User: What surface of Lin-28 homolog B does this antibody Fv cover?
Target: VLILSTAFFYVVCTCDEEPFEPILAGSGYCKWFNVRMGFGFISMTSSEGKPVDPPLDVFVHQSKLVMEGFRSLREGEQVEFTFKRSSKGLESLRVTGPGGGPCSGSDRRPKGKAPPLKHHFKGIIDHH
Starting Fv: VH: QVQLVQSGAEVKKPGSSVKVSCKASGYTFSYASINWVRQAPGQGLEWMGRVFEFIGITDYAEKFKKRVTITADKSTSTAYMELSSLRSEDTAVYYCARFSMTTGTSRYWGQGTLVTVSS VL: EIVLTQSPDFQSVTPKEKVTITCSANSAVFSVYWYQQKPDQSPKLWVHGTSYLASGVPSRFSGSGSGTDFTLTINSLEAEDAATYYCHHESADHSTFGGGTKVEIK

Predicted complex (target, then binder):
């Protein structure tokens, strides 16, 4: 079994070509997300089971969010994700809510779209 | 080493426009924004808007959005801020600042450009 | 839009005494930055993520707070700390600075 340290994995998997950028697991909170632009940043507080202090910012695009409907994040929302280093910085590859469930998302929508009405569905199941 | 060098001071008449440049050097293209912040004499910092380096999209402060245009030219690593319909209260030092969203929270500021608006 | 209100506007403080600067937001924010600015100079990042000192910032500075209320503290004022301090918040669609707090040596 390969040790998942970046340095060790890097040495084992490369032969004289450009360095392999490992895919890592992280967790944290949505720092902000702009629904019109479809991107934002996660403040990562843990990576590979270890604290990240101070937190590191990780880029997130709406296409990487695991959820139904309109893909977005709410400020402060807790997330779990995979990420890698790119030439621009850290970027997420797949983002979920806690325990691998769907992201919660923002009530905001791009101009010309209404946010979902959380109380439109009047059952006691969903929001109590 | 990242450096932001701004164009020189300008004296303008009311009703005219000013365009300030901000040339960046010594950095790698990244998840960052170029922000424009002004400071009137004896006053605080006032955010005007930003352009995100990696996608070219802009945000403007509500106060300025009808009069300010922020652009970037990737081929010259230069951002621009143009403020139109100048008034005497627009007299200020105008800063460009690069706010990186990467590790270490690099925040680089230009030297500032004094714009004086007077009759 | 987020509005940040700093207090006090001005402090004149005896060397070695404690300085406390507050920053109040009109609604909850994820975190704030603090900047130091000396006359005729560009602002310098001083604190990020509410409580993390920027590189080279002396340990006599500390940042704290959450929600709507944030504080920058200098536990023993030195001569070189005389400056104006700004809190700052970045959001999804705008950015905002507090009004500033000028700190002078008494």
């Amino acid at each position: 079994v390969l040790i998942l340290s970046t340095a060790f994995f890097y040495v084992v998997c490369t032969c004289d070509e450009e360095p392999f950028e490992p895919i890592l697991a992280g967790s944290g909170y949505c720092k902000w997300f702009n629904v019109r632009m479809g991107f934002g940043f996660i403040s990562m507080t843990s990576s590979e089971g270890k604290p990240v202090d101070p937190p590191l910012d990780v880029f997130v695009h709406q296409s990487k969010l695991v959820m139904e409907g309109f893909r977005s994040l709410r400020e402060g929302e807790q997330v779990e994700f995979t990420f890698k280093r790119s030439s621009k910085g850290l970027e997420s590859l797949r983002v979920t809510g806690p325990g691998g469930g769907p992201c919660s998302g923002s009530d905001r929508r791009p101009k010309g779209k209404a946010p979902p009405l959380k109380h439109h569905f009047k059952g006691i199941i969903d929001h109590h | 080493q990242v450096q932001l060098v701004q164009s020189g001071a300008e004296v303008k008449k009311p009703g005219s426009s000013v365009k300030v440049s901000c040339k960046a050097s010594g950095y790698t293209f990244s998840y960052a924004s170029i922000n424009w912040v002004r400071q009137a004499p004896g006053q605080g910092l006032e955010w005007m808007g930003r352009v995100f380096e990696f996608i070219g999209i802009t945000d403007y402060a509500e106060k300025f959005k009808k009069r300010v245009t922020i652009t970037a030219d990737k081929s010259t690593s230069t951002a621009y801020m143009e403020l139109s319909s100048l008034r005497s209260e627009d007299t200020a030092v105008y800063y460009c600042a690069r706010f990186s969203m990467t590790t270490g929270t690099s925040r680089y500021w230009g030297q500032g450009t004094l714009v004086t608006v007077s009759s | 839009e987020i509005v940040l209100t700093q207090s006090p506007d001005f402090q004149s403080v005896t060397p070695k005494e404690k300085v406390t600067i507050t920053c109040s937001a009109n609604s909850a924010v994820f975190s704030v930055y603090w900047y130091q600015q000396k006359p005729d100079q560009s602002p310098k990042l001083w604190v990020h993520g509410t409580s993390y000192l920027a590189s080279g910032v002396p340990s006599r500075f500390s940042g704290s707070g959450s929600g709507t209320d944030f504080t920058l503290t200098i536990n023993s004022l030195e001569a070189e700390d005389a400056a104006t301090y700004y809190c700052h918040h970045e959001s999804a669609d705008h950015s905002t600075f507090g009004g500033g707090t000028k700190v002078e040596i008494k």

Advisor: It covers a face of strands bearing the target's aromatic Trp32, Phe39, Phe41 and Phe59, edged by charged loops. Numbering is sequential along the heavy chain (HC), light chain (LC) and target. All structures and binding effects here are computed, and only experiments could confirm them.

User: What does HC S30T do in CDR-H1?

Advisor: It is predicted to weaken binding. Serine rests against the target's Lys88, while the branched threonine only grazes it.

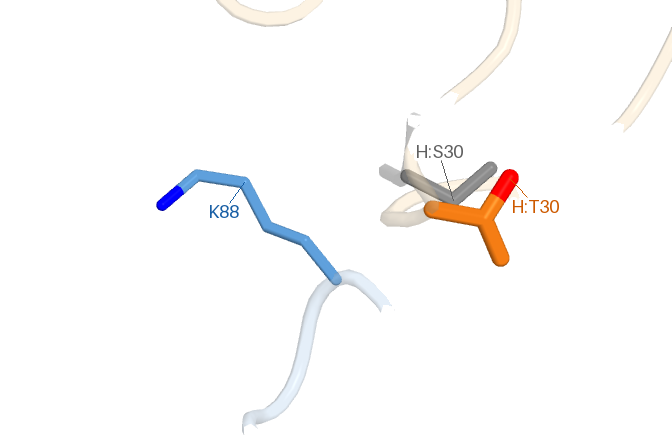
HC S30T beside target Lys88, with the old side chain gray, the new orange and target residues blue. Only one of the repeated predictions is pictured each time, with dashes for its possible hydrogen bonds; the text follows the consensus of the predictions, so the two can differ.

User: And LC F30Y+Y52L, in CDR-L1 and CDR-L2?

Advisor: This design is predicted to bind far worse. LC Phe30 normally nestles among target Tyr29, Lys31, Ser43, Glu75 and Gly76, while LC Tyr52 hydrogen-bonds to target Asp53. No reliable pose emerges for the pair, and neither replacement can be blamed individually.

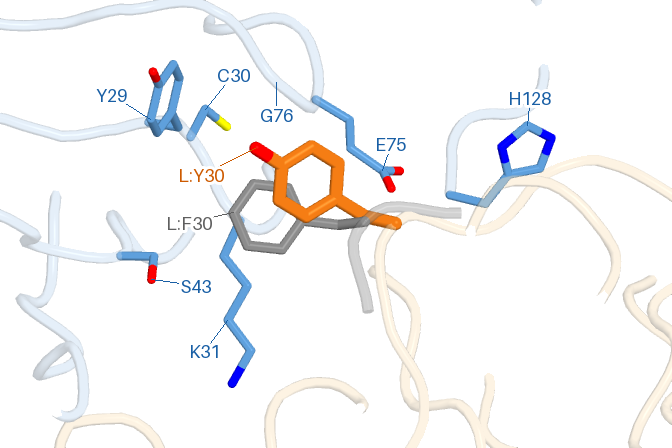
LC F30Y near target Tyr29, Lys31 and Glu75.

User: What about HC Y31T in CDR-H1?

Advisor: Predicted binding is much weaker. The tyrosine contacts target Phe41, Phe59, Lys88, Gly89 and Glu91. Threonine is probably too short to span that site, though its pose is too uncertain to tell.

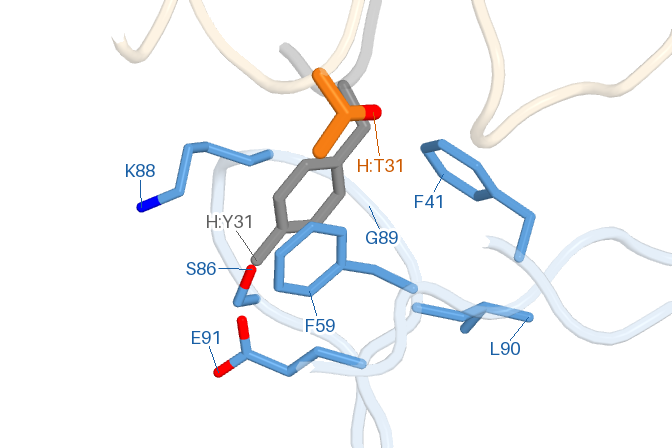
HC Y31T laid onto the earlier pose, near target Phe41, Phe59 and Glu91.

User: How does HC F52V+I57Y fare in CDR-H2?

Advisor: It is predicted to bind far worse. HC Phe52 touches target Trp32, Met37 and Phe39; valine keeps only Met37, which HC position 57 contacts as either residue. CDR-H1 also loses contacts with target Lys88 and Gly89. Lost aromatic packing is a plausible cause, but the replacements are not separated.

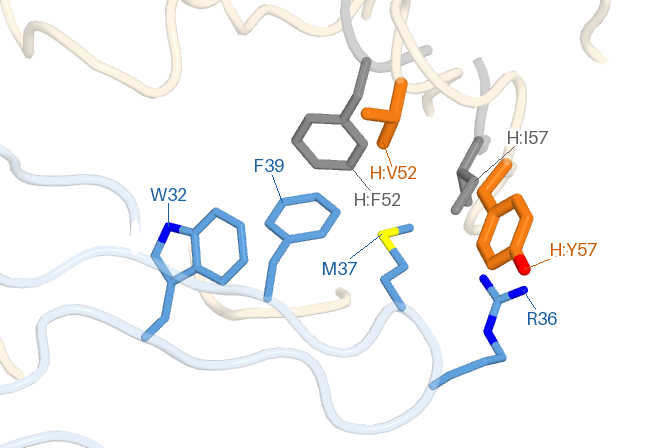
HC F52V+I57Y beside target Trp32, Met37 and Phe39.

User: And HC Y31F+LC S91G, in CDR-H1 and CDR-L3?

Advisor: Together they are predicted to strengthen binding, and this design becomes the reference. Phenylalanine gives up the hydrogen bond to target Glu91 but keeps the ring's packing and the backbone hydrogen bond to target Lys88, so the hydroxyl seems dispensable. LC position 91 just brushes target Trp32 either way. Either replacement could supply the gain.

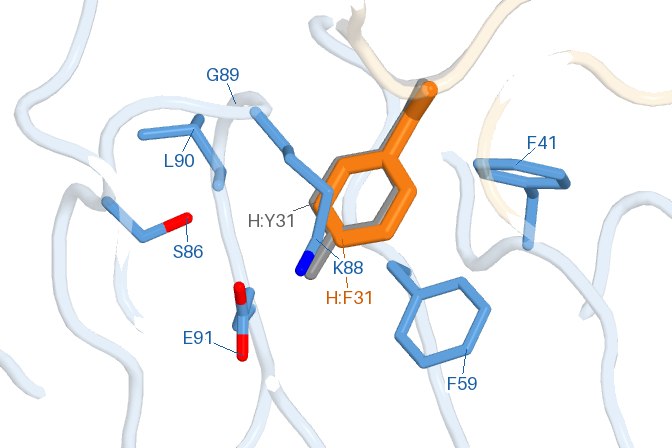
HC Y31F near target Phe41, Phe59 and Glu91, with the old binder laid onto the new pose.

User: What happens with LC A92G in CDR-L3?

Advisor: The design is predicted to bind better and is carried forward. Glycine loses alanine's packing against target Trp32 and Asn34 but retains the backbone hydrogen bond to Asn34. The contacts don't explain the gain; perhaps the loop settles more easily.

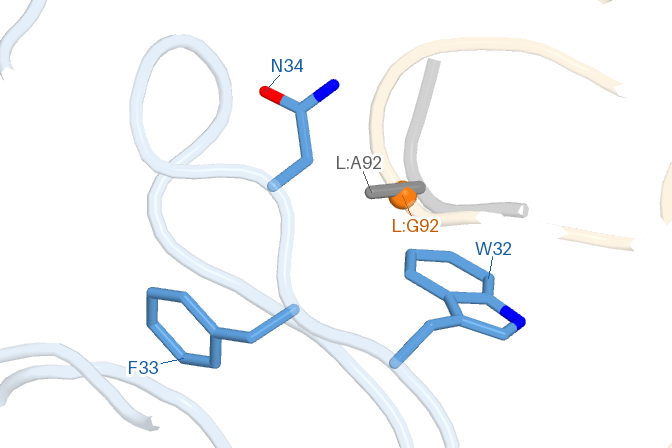
LC A92G beside target Trp32, Phe33 and Asn34.

User: And LC Y52E?

Advisor: It is predicted to weaken binding sharply. Tyrosine lies along target Asp53, Pro54 and Pro55, whereas glutamate makes no lasting contact. The bond from HC Phe31 to target Lys88 also goes, as does LC His48's contact with target Pro54. An acid probably suits neither the aspartate nor the prolines.

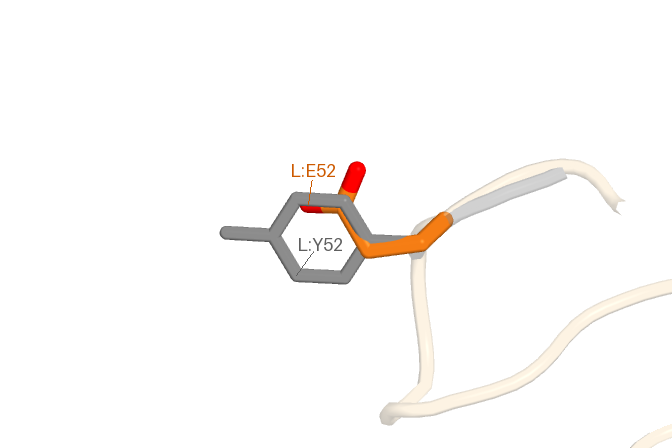
LC Y52E, with the old binder laid onto the new pose.

User: What does LC F30P do?

Advisor: That design is predicted to bind worse. Proline still touches target Tyr29, Lys31 and Glu75, but no longer Ser43 or Gly76. The backbone hydrogen bond to Glu75 disappears too, plausibly because proline has no amide hydrogen to donate.

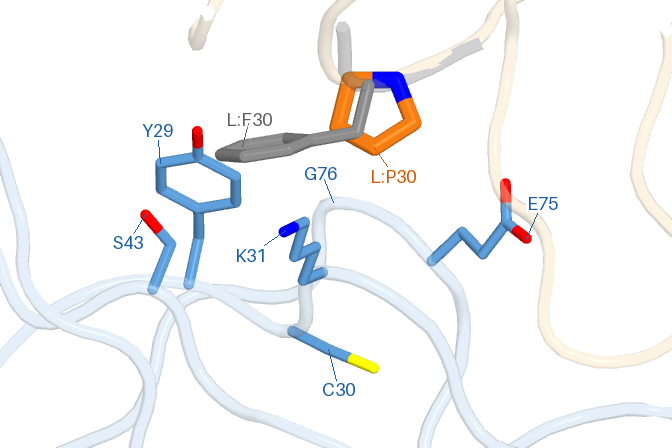
LC F30P among target Tyr29, Lys31, Ser43 and Glu75.

User: What about HC S30T on the current reference?

Advisor: Predicted binding is essentially unchanged, and serine stays. Contact with target Lys88 thins as before, so the contacts don't show why the earlier penalty fades.

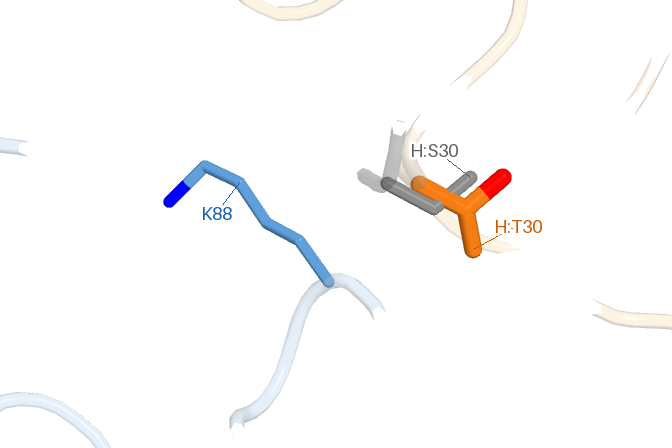
HC S30T next to target Lys88.

User: And HC F31V+LC F30I?

Advisor: The pair is predicted to bind far worse. HC Val31 has no stable hold on the target, and the pose shifts. LC Ile30 keeps the backbone bond to target Glu75 but loses target Lys31 and Ser43. Both may contribute, though the threonine result also suggests HC position 31 needs a ring.

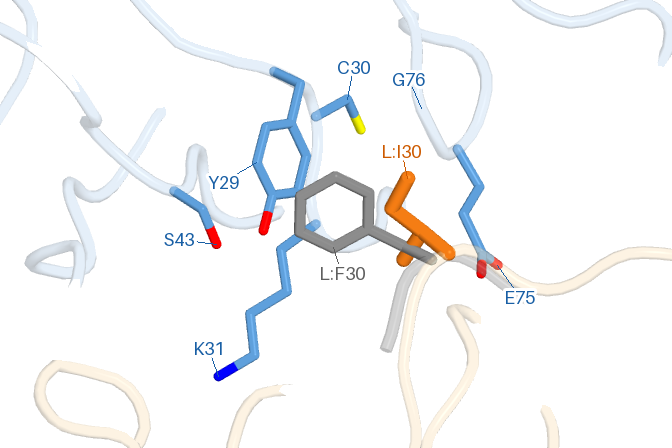
LC F30I near target Tyr29, Glu75 and Gly76.

User: How about HC M101Y in CDR-H3?

Advisor: This replacement is predicted to strengthen binding, giving a new reference. Tyrosine keeps methionine's contacts with target Phe41 and Asp57 and adds target Trp32, which LC Glu90 now touches too. A broad ring probably covers this aromatic patch more fully.

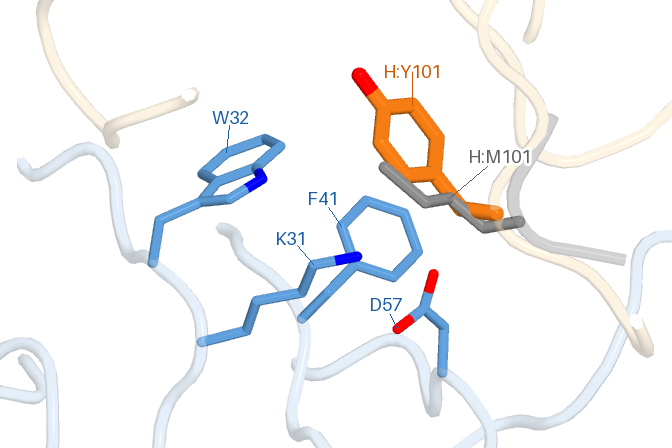
HC M101Y beside target Trp32, Phe41 and Asp57.

User: And HC Y101K?

Advisor: A large weakening of binding is predicted. Lysine still reaches target Phe41 and Asp57, but loses Trp32 and brings positive charge near target Lys31, probably causing repulsion. HC Phe54 also slips off target Phe39 and Phe41.

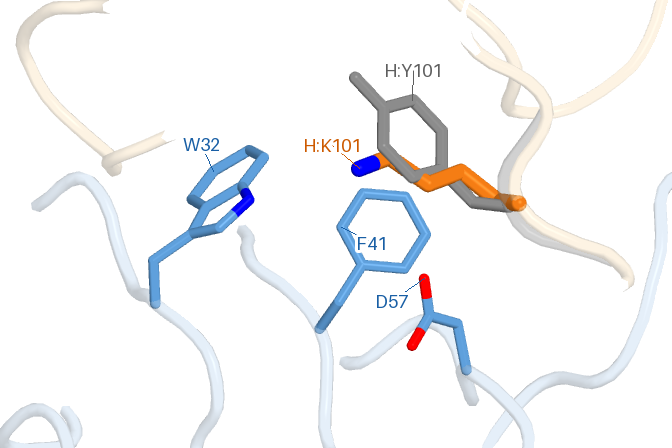
HC Y101K near target Trp32, Phe41 and Asp57, with the old binder laid onto the new pose.

User: What does HC T102Y do in that loop?

Advisor: It is predicted to bind about as well, so the reference stands. Threonine skims target Asp57, Lys88 and Gly89; tyrosine leans on Gly89 and hydrogen-bonds to target Arg85. That bond may merely replace bonds to water.

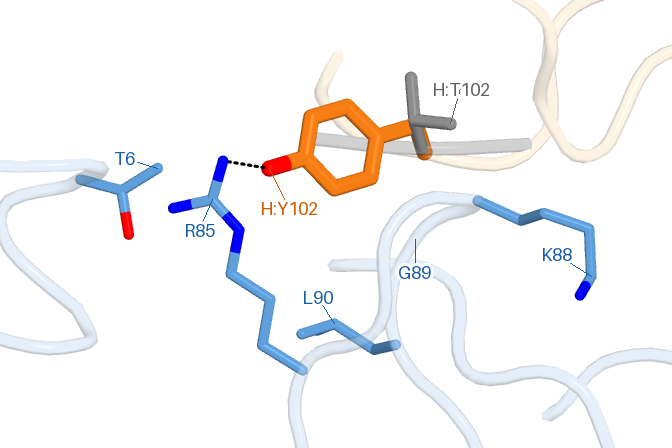
HC T102Y near target Arg85 and Gly89.

User: And LC V29I in CDR-L1?

Advisor: Predicted binding holds level, and valine stays. Both side chains only brush target Glu75, so the extra carbon seems to find little to fill.

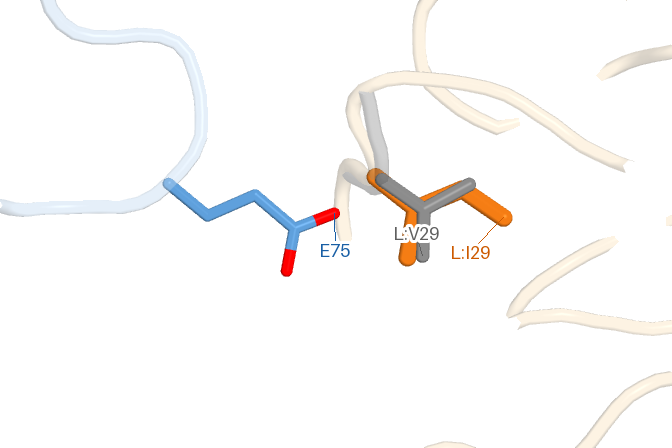
LC V29I beside target Glu75.

User: What about HC T102Y+LC D93T?

Advisor: No real change in binding is predicted, and neither is kept. The tyrosine again bonds to target Arg85, while threonine in CDR-L3 gives up aspartate's salt bridge to target Arg108. Since the tyrosine alone is neutral, that bridge appears to add little.

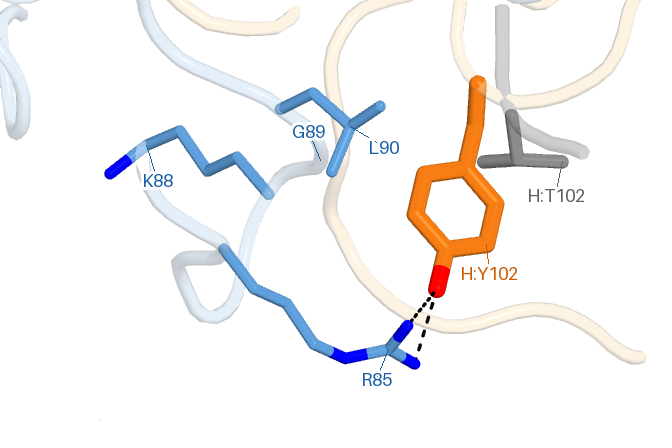
HC T102Y near target Arg85, Lys88 and Gly89.

User: Which design is best overall, and what does this target want?

Advisor: The best carries HC Y31F+M101Y and LC S91G+A92G. It has a confidently modelled interface and is predicted to bind far better than the starting Fv.
Final Fv: VH: QVQLVQSGAEVKKPGSSVKVSCKASGYTFSFASINWVRQAPGQGLEWMGRVFEFIGITDYAEKFKKRVTITADKSTSTAYMELSSLRSEDTAVYYCARFSYTTGTSRYWGQGTLVTVSS VL: EIVLTQSPDFQSVTPKEKVTITCSANSAVFSVYWYQQKPDQSPKLWVHGTSYLASGVPSRFSGSGSGTDFTLTINSLEAEDAATYYCHHEGGDHSTFGGGTKVEIK

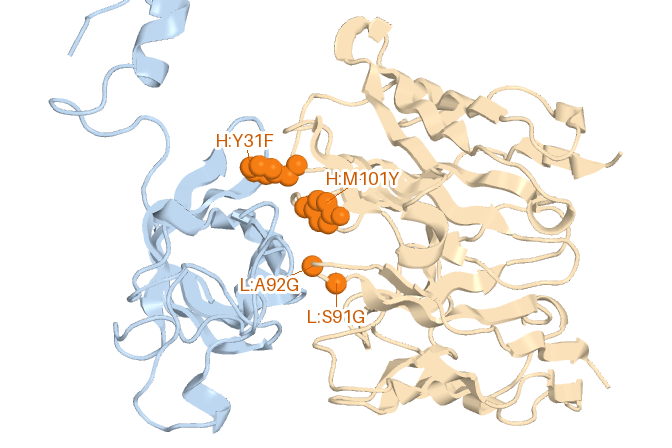
The final complex, with the target pale blue, the binder pale orange and changed side chains as orange spheres.

The predictions favor aromatic rings over the target's aromatic face: phenylalanine at HC 31 against Phe41 and Phe59, tyrosine at HC 101 against Trp32 and Phe41, and probably phenylalanine at HC 52 against Trp32 and Phe39. Around that face, they favor LC Phe30 by target Tyr29 and Glu75, LC Tyr52 along target Asp53 to Pro55, and glycine at LC 92, whose backbone bonds to target Asn34.

They disfavor small branched residues at HC 31, proline at LC 30, lysine at HC 101 near the target's Lys31, and glutamate at LC 52 near its Asp53. Polar contacts with target Arg85 and Arg108 appear to matter little.